# Fitting a nanobody to Head Tail Connector Protein

We start with a 122-residue nanobody whose three CDR loops and framework rest on a mostly helical surface of Head Tail Connector Protein. Every structure and outcome here is a computer prediction, untested by experiment.

Our target: MSDVVGAVDLETAKKQLRVEYTEDDALITAYIAAATAQCEQICGREIVKRTDSNALCESVDTVPAAVKTWVLLTVTDLYEKRGASESPVATGRRFYDHLLDGYRTF

Our starting nanobody: QVQLQESGGGSVQAGGSLKLSCAASGRTSYLIAMGWFRQAPGQDREFVATILSTGMTFYADSVKGRFTISRDNAKNTGYLQMNSLKPEDTAVYYCAALYRPSRRSSEFDEYWGQGTQVTVSS

Backbone model:
Amino acid sequence: MSDVVGAVDLETAKKQLRVEYTEDDALITAYIAAATAQCEQICGREIVKRTDSNALCESVDTVPAAVKTWVLLTVTDLYEKRGASESPVATGRRFYDHLLDGYRTF
Amino acid sequence: QVQLQESGGGSVQAGGSLKLSCAASGRTSYLIAMGWFRQAPGQDREFVATILSTGMTFYADSVKGRFTISRDNAKNTGYLQMNSLKPEDTAVYYCAALYRPSRRSSEFDEYWGQGTQVTVSS
């Protein structure tokens, strides 16, 4: 299975976004997957294991706090900019970079 | 446009406590996140703790249970309460923050303090 396993659960993301209704659940789930996929590209490894023997974690419950923070900030950006055609992820920022530095393979 | 000023660093014996402060001044518009990072001699800067604008907090495993991040929104000031300090916590501690100019801006303004030394002797 090649689908990304989200690094944060839907309830955590909804709390960060201050969304109490369920109408956006599918959208927010898609943003979690997109943010997690971007995180995997940046780190050069799967975050929650699917097929990668060098995956960071076996389950969402063990995702490190720095990675959860990165994904939540990215989901926040995506959700607040919904309808944007470009990736909103700010790569190269020191704040974001230092969240992931310990988890990169390169 | 925003300036971050750390304070509260210093020297303490193992088992002691320190409380770091990070005061933000200037145009402190929409806060996204505030956090603490540290850099020990001969090592890369590493994540310590963050507090998101919603109040959610996250900690590196090495400090979880010993350090507490908090924020006073009225004062635009974040805090890191560091308890049960160990020699391994010796580092320069940096406050960092992400702000948006407006709620829907695609740009983040990133700010860092100059760092404050924390030294824990055995």

Numbering is sequential along each chain, not by antibody convention. CDR2 lies against the target's Gln16, Arg18 and the helix from Ala65 to Leu72. CDR3 reaches the target's Asp77 and Glu80, and joins the framework in covering its Phe95 and His98. Each candidate is built on, and compared with, the current lead, our best design so far.

## 1. Phe58Val

In CDR2, Phe58 rests on the target's Ala65, Lys68 and Leu72. The predicted effect of Phe58Val on binding is severely detrimental. The variant finds no reliable placement, perhaps because valine is too short to cover this patch. We keep the starting design.

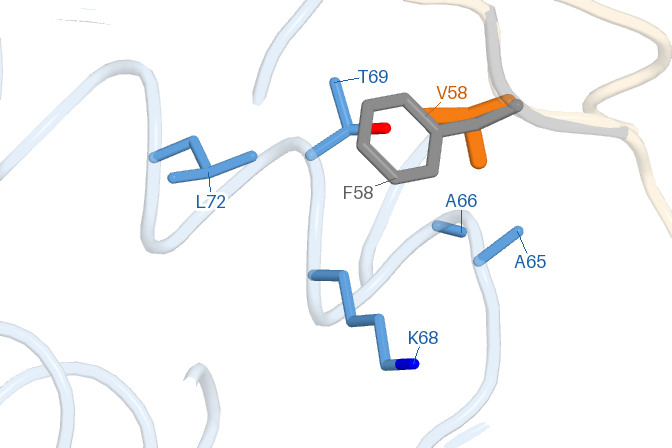
Phe58Val laid onto the earlier pose near target Ala65, Lys68 and Leu72, with the old side chain gray, the new orange and the target blue. In every panel, a dashed line is a polar contact in that particular model; the text follows the consensus of the predictions, so the two can differ.

## 2. Ser53Asp

Ser53, also in CDR2, makes a backbone hydrogen bond to the target's Arg18. Bearing Ser53Asp, the nanobody is predicted to bind more strongly. Aspartate keeps that bond, forms a salt bridge with Arg18 and hydrogen-bonds to the target's Gln16, so complementary charge probably helps. This becomes the current lead.

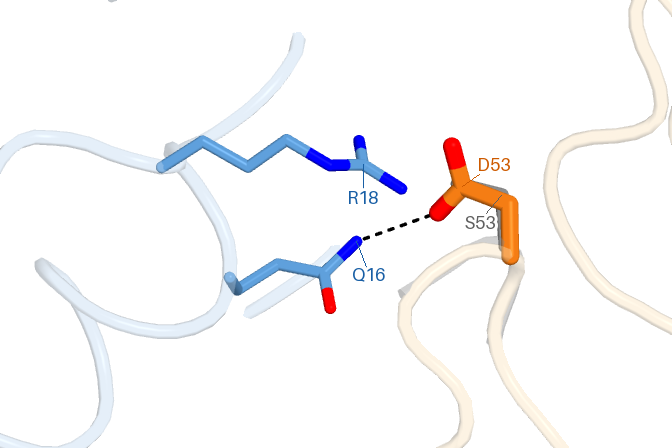
Ser53Asp beside target Gln16 and Arg18.

## 3. Asp53Tyr

Asp53 now engages the target's Gln16 and Arg18. In silico, Asp53Tyr should lower affinity. The bulky, uncharged ring only grazes them, and the lost polar bonds likely explain the drop. Aspartate stays.

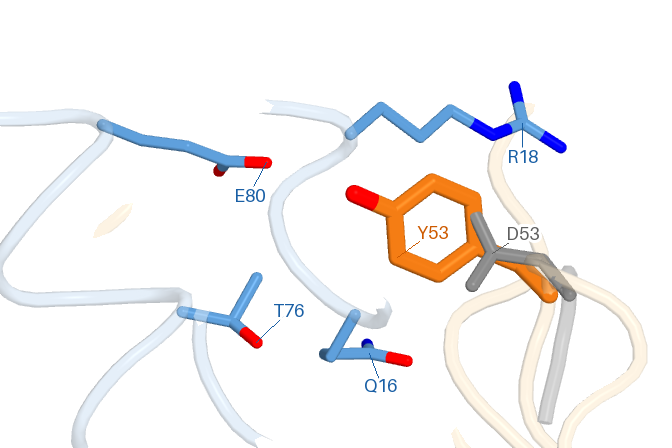
Asp53Tyr among target Gln16, Arg18, Thr76 and Glu80.

## 4. Arg100Lys/Phe108His

In CDR3, Arg100 forms salt bridges with the target's Asp77 and Glu80, while Phe108 lies against its Asp77 and Tyr96. For Arg100Lys/Phe108His, the prediction is favorable for binding. Lys100 hardly reaches Glu80, but His108 hydrogen-bonds to Asp77 and still meets Tyr96. A polar ring may suit that acidic neighbor, though we cannot credit either mutation alone. Both join the current lead.

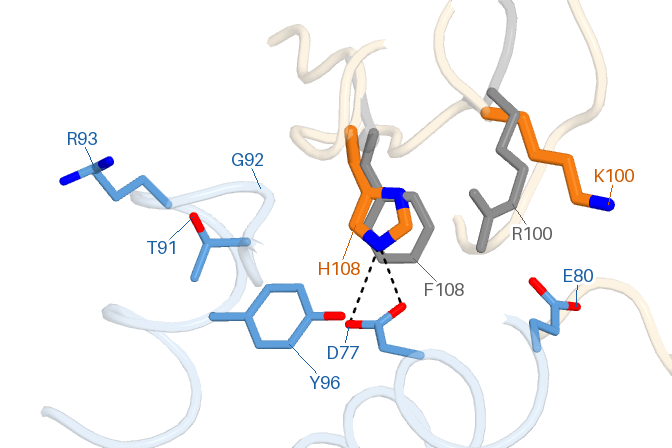
Arg100Lys/Phe108His near target Asp77, Glu80 and Tyr96.

## 5. Asp53Gln

Back in CDR2, Asp53 bonds with the target's Gln16 and Arg18. The Asp53Gln variant's predicted affinity decreases. Glutamine merely brushes both residues, suggesting that polarity is not enough without aspartate's charge or shorter reach. We retain Asp53.

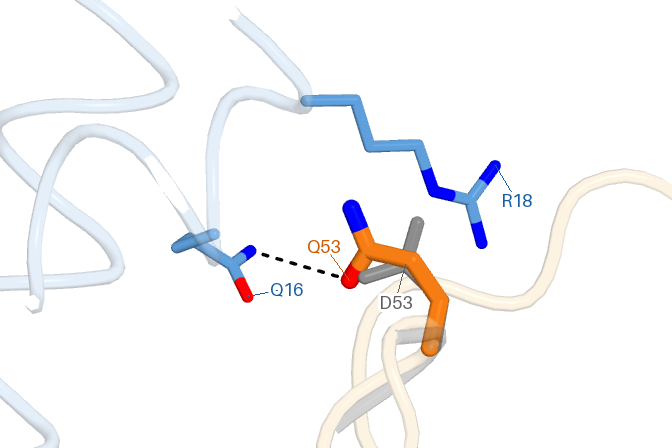
Asp53Gln beside target Gln16 and Arg18.

## 6. Glu107Asn

Glu107 in CDR3 skims the target's Thr91 and Arg93. At a glance, Glu107Asn seems binding-neutral in the model. Asparagine settles against Arg93, apparently to little benefit, and we leave it behind.

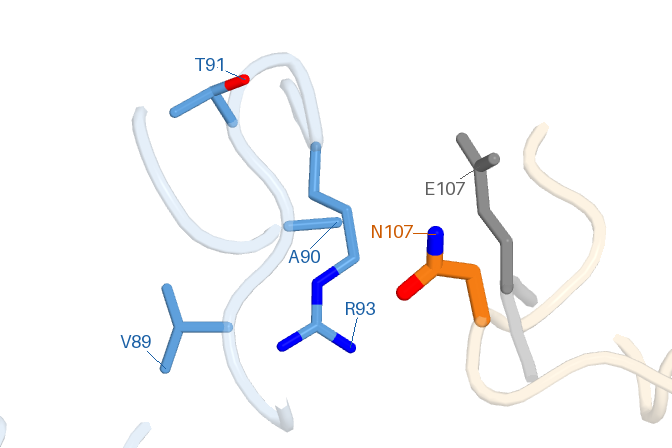
Glu107Asn near target Thr91 and Arg93.

## 7. Ile32Arg

In CDR1, Ile32 makes only glancing contact with the target's Leu73. The computed effect of Ile32Arg on binding is favorable. Arginine lies along the target's Leu73 and Thr76 and forms a salt bridge with its Glu80. This helix plausibly rewards a greasy stem with a positive tip. Arg32 enters the current lead.

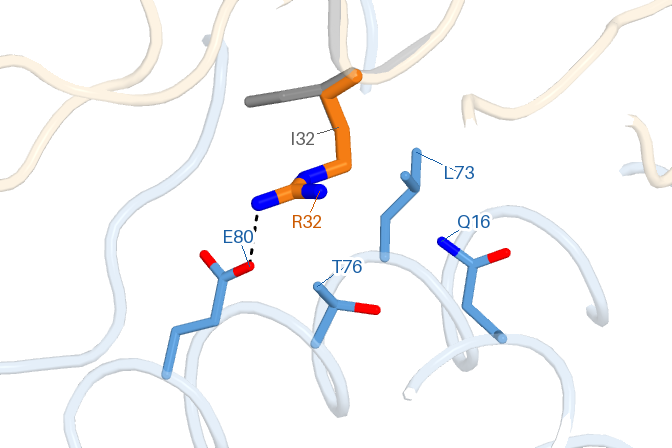
Ile32Arg along target Leu73, Thr76 and Glu80.

## 8. Glu107Thr

In the current lead, Glu107 brushes the target's Ala90 and Thr91. With Glu107Thr, the nanobody is expected to bind with about the same strength. Threonine makes no lasting contact, but there was probably little to lose. Glutamate remains.

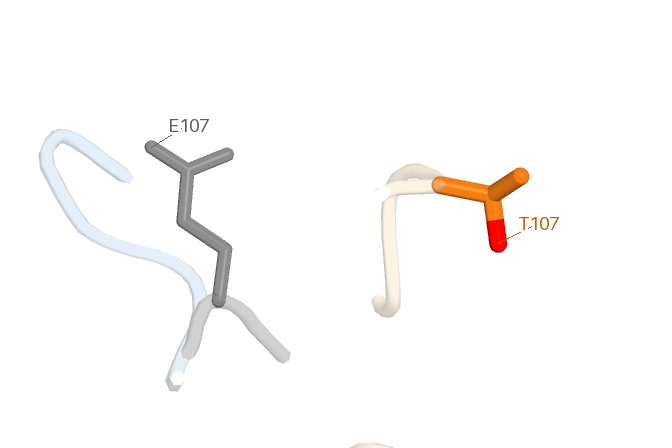
Glu107Thr, with the old binder laid onto the new pose and no target residue close enough to draw.

## 9. Thr54Ser

Thr54 in CDR2 hydrogen-bonds to the target's Gln16 and leans on both it and Arg18. In silico, Thr54Ser should leave affinity essentially unaltered. Serine loses the Arg18 contact but preserves the bond to Gln16, so the hydroxyl may matter more than the methyl. We stay with threonine.

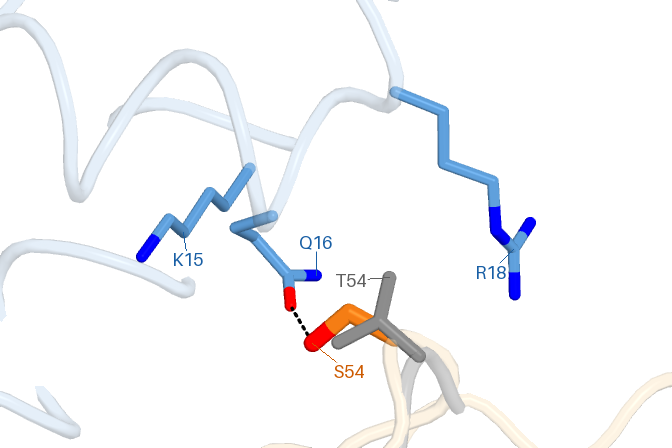
Thr54Ser near target Lys15, Gln16 and Arg18.

## 10. Met56Asn

Nearby, Met56 stretches across the target's Thr12, Lys15 and Gln16. For Met56Asn, the prediction is unfavorable for binding. Asparagine holds none of these contacts, likely being too short and polar to lie along their carbon-rich portions. Methionine stays.

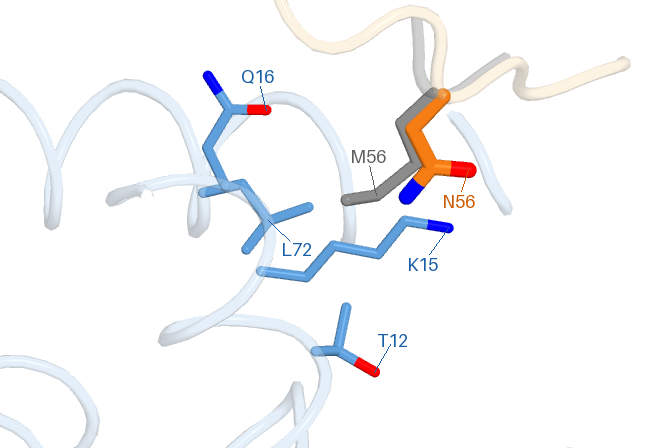
Met56Asn near target Thr12, Lys15 and Gln16.

## 11. Tyr59His/Ser105Ala

Tyr59 in CDR2 grazes the target's Ala65, and Ser105 in CDR3 its Lys81. The Tyr59His/Ser105Ala variant's predicted affinity is roughly maintained. His59 still skims Ala65, and Ala105 brushes the target's Val89. Both positions appear peripheral, and neither mutation is kept.

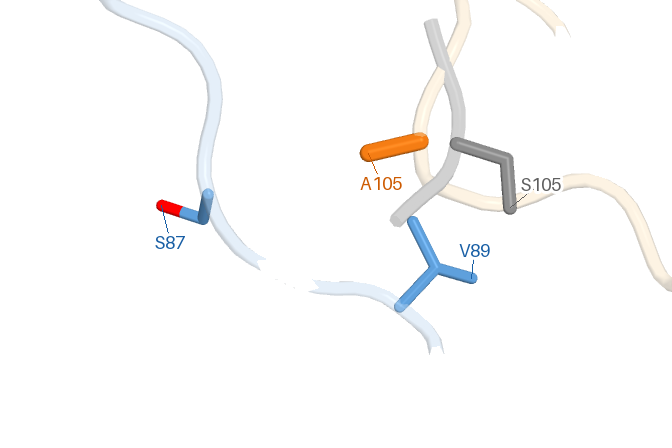
Ser105Ala near target Ser87 and Val89.

## 12. Thr54Asp/Met56Thr

Thr54 hydrogen-bonds to the target's Gln16 and touches its Arg18, while Met56 covers its Thr12, Lys15 and Gln16. In the model, Thr54Asp/Met56Thr seems to hurt binding badly.

Asp54 gains a salt bridge and Thr56 a hydrogen bond, both with Lys15. However, the bond to Gln16 and methionine's packing disappear, and CDR3 loses contacts with the target's Asp77, Phe95 and Tyr96. The new bonds apparently cannot compensate, though we cannot divide the blame between the mutations. We discard both.

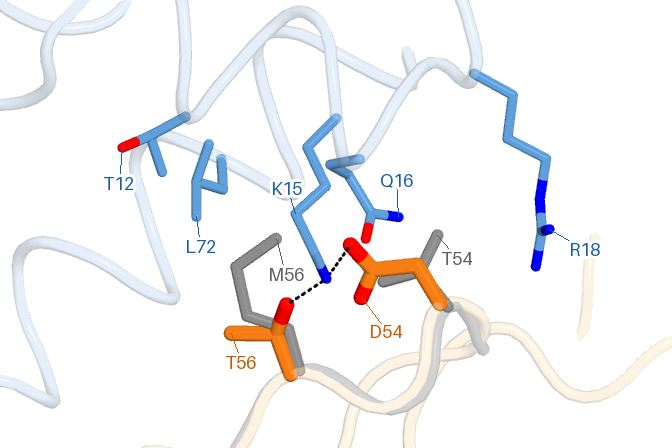
Thr54Asp/Met56Thr near target Thr12, Lys15, Gln16 and Arg18.

## 13. Phe58Asn

Phe58 covers the target's Ala65, Lys68 and Leu72. The modelled effect of Phe58Asn on binding is detrimental. Asparagine touches Ala65 and hydrogen-bonds to the target's Thr69, but lets go of Lys68 and Leu72. One polar bond seems a poor exchange for the ring's packing, so Phe58 stays.

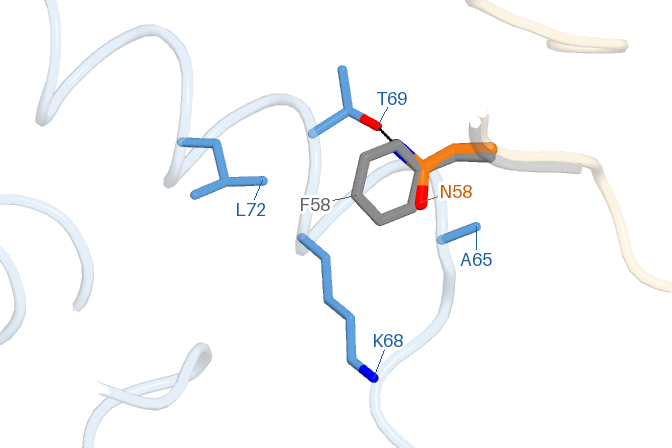
Phe58Asn near target Ala65, Lys68, Thr69 and Leu72.

## 14. Ser106Thr

Ser106 in CDR3 shares a backbone-to-backbone hydrogen bond with the target's Ala90. Carrying Ser106Thr, the nanobody is predicted to bind about as strongly. Threonine has no persistent contact, suggesting that this bond contributes little. The current lead stands.

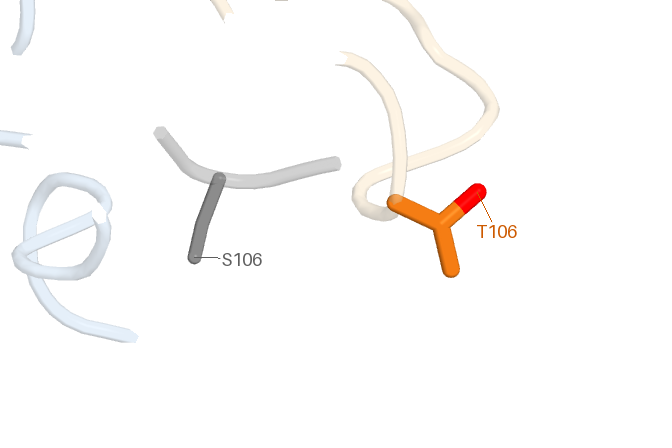
Ser106Thr, with the old binder laid onto the new pose and no target residue close enough to draw.

## 15. Arg32Leu

Arg32 runs over the target's Leu73 and Thr76 to pair with its Glu80. In silico, Arg32Leu should lower affinity. Leucine retains only Leu73, even though the nanobody's Lys100 picks up a salt bridge with Glu80. Like isoleucine, leucine probably lacks the reach and charge for this spot. We keep arginine.

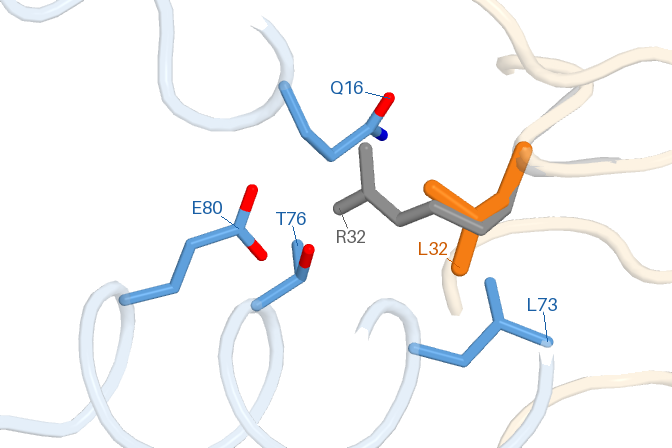
Arg32Leu along target Leu73, Thr76 and Glu80.

## 16. Glu107Arg

Glu107 sits at the fringe of the target's Ala90 and Thr91. For Glu107Arg, the prediction is neutral for binding. Arginine finds no stable partner, so charge here seems unimportant. We do not adopt it.

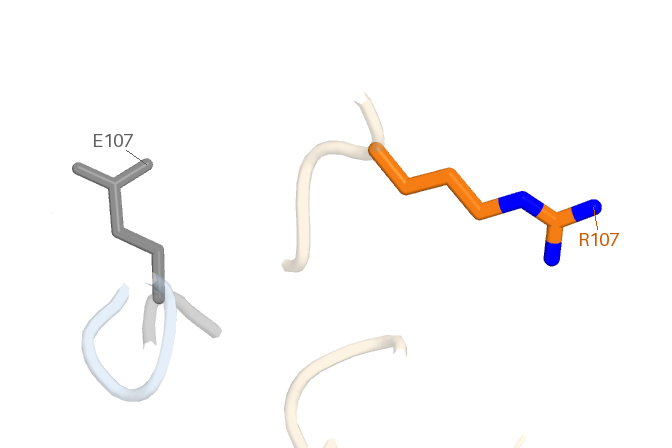
Glu107Arg, with the old binder laid onto the new pose and no target residue close enough to draw.

## 17. Leu52Tyr

Leu52 in CDR2 rests against the target's Gln16. The Leu52Tyr variant's predicted affinity falls sharply.

Tyrosine actually touches more, adding the target's Thr69, Leu72 and Leu73 and a hydrogen bond to Thr69's backbone. But the nanobody's Arg32 comes away from the target's Leu73 and Thr76, and its Leu98 from the target's Tyr96. The larger ring may be crowding its neighbors out of place. Leucine stays.

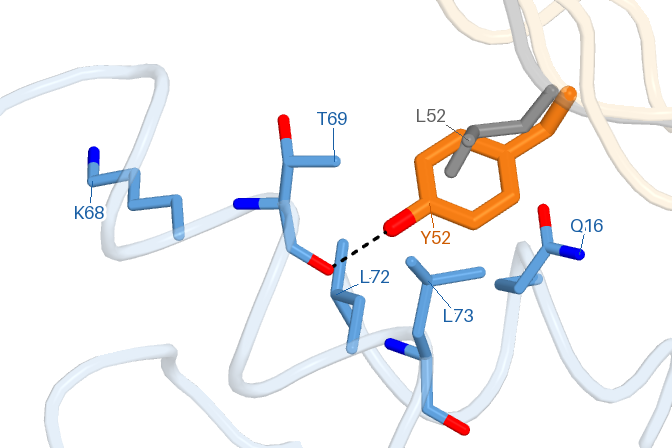
Leu52Tyr among target Gln16, Thr69, Leu72 and Leu73.

## 18. Phe58Trp

We return to Phe58, seated on the target's Ala65, Lys68 and Leu72. The computed picture is that Phe58Trp seems to hurt binding. Tryptophan keeps those contacts and adds the target's Thr12, so contacts alone do not explain the loss. Since smaller residues also fare worse, phenylalanine may simply fit best, and we retain it.

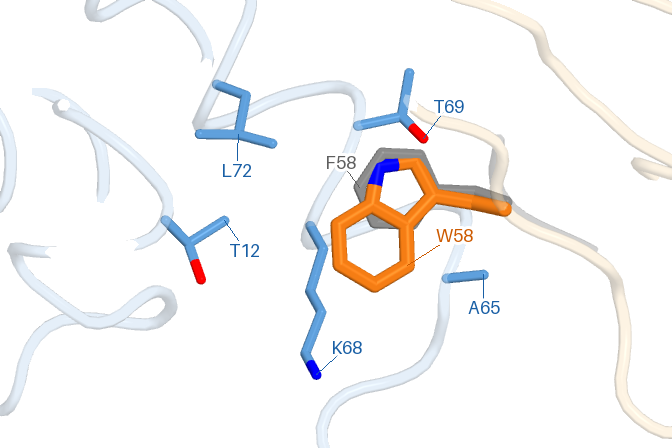
Phe58Trp near target Thr12, Ala65, Lys68 and Leu72.

## 19. Glu107Met

Glu107 has only a light touch on the target's Ala90 and Thr91. The predicted effect of Glu107Met on binding is neutral. Methionine makes no durable contact, again suggesting a position outside the working interface. The current lead is unchanged.

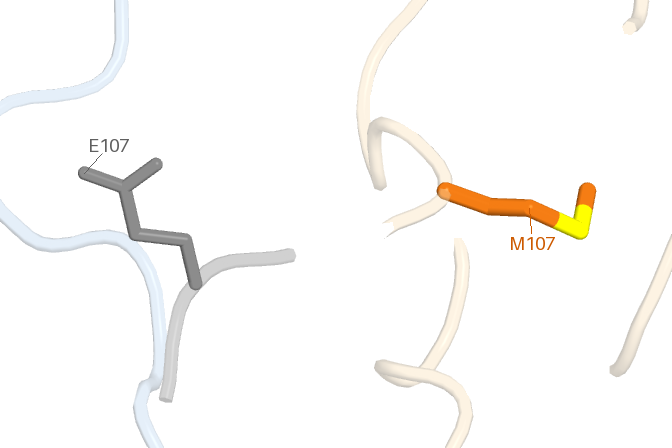
Glu107Met, with the old binder laid onto the new pose and no target residue close enough to draw.

## What this target wants

Our best design carries Ile32Arg/Ser53Asp/Arg100Lys/Phe108His. Its predicted binding is far better than the starting nanobody's, and its interface is modelled with confidence.

Here is its sequence: QVQLQESGGGSVQAGGSLKLSCAASGRTSYLRAMGWFRQAPGQDREFVATILDTGMTFYADSVKGRFTISRDNAKNTGYLQMNSLKPEDTAVYYCAALYKPSRRSSEHDEYWGQGTQVTVSS

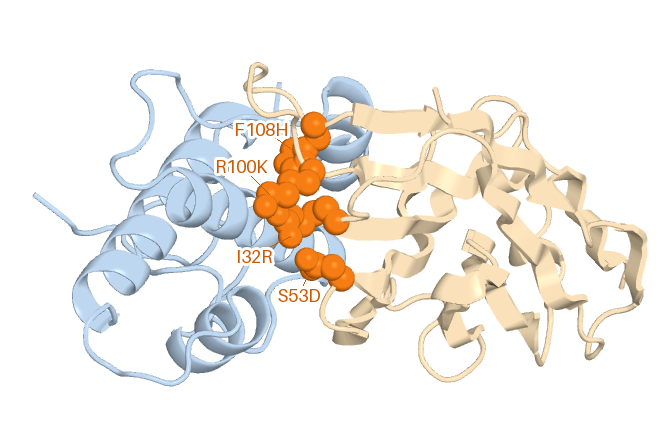
The final complex, with the target pale blue, the nanobody pale orange and side chains that differ from the start as orange spheres.

The predictions favor a long, positive side chain at nanobody position 32, crossing the target's Leu73 and Thr76 to reach Glu80. At 53 they favor aspartate, hydrogen-bonded to the target's Gln16 and Arg18, although its salt bridge does not appear in the final model. His108, beside the target's Asp77 and Tyr96, is favored in combination with Lys100.

In CDR2, they also favor leucine at 52, a small hydroxyl side chain at 54, methionine's long nonpolar reach at 56 and phenylalanine at 58. The nanobody's Phe37, Phe47, Leu98 and Trp112 supply nonpolar packing around the target's Phe95, His98 and Leu99, but these positions go untested. Position 107 accepts varied chemistry, and 59, 105 and 106 tolerate the changes tried.

The predictions discourage larger rings at 52 and 58, short replacements at 56 and 58, uncharged residues at 32 and 53, and any added contact that costs the packing around it.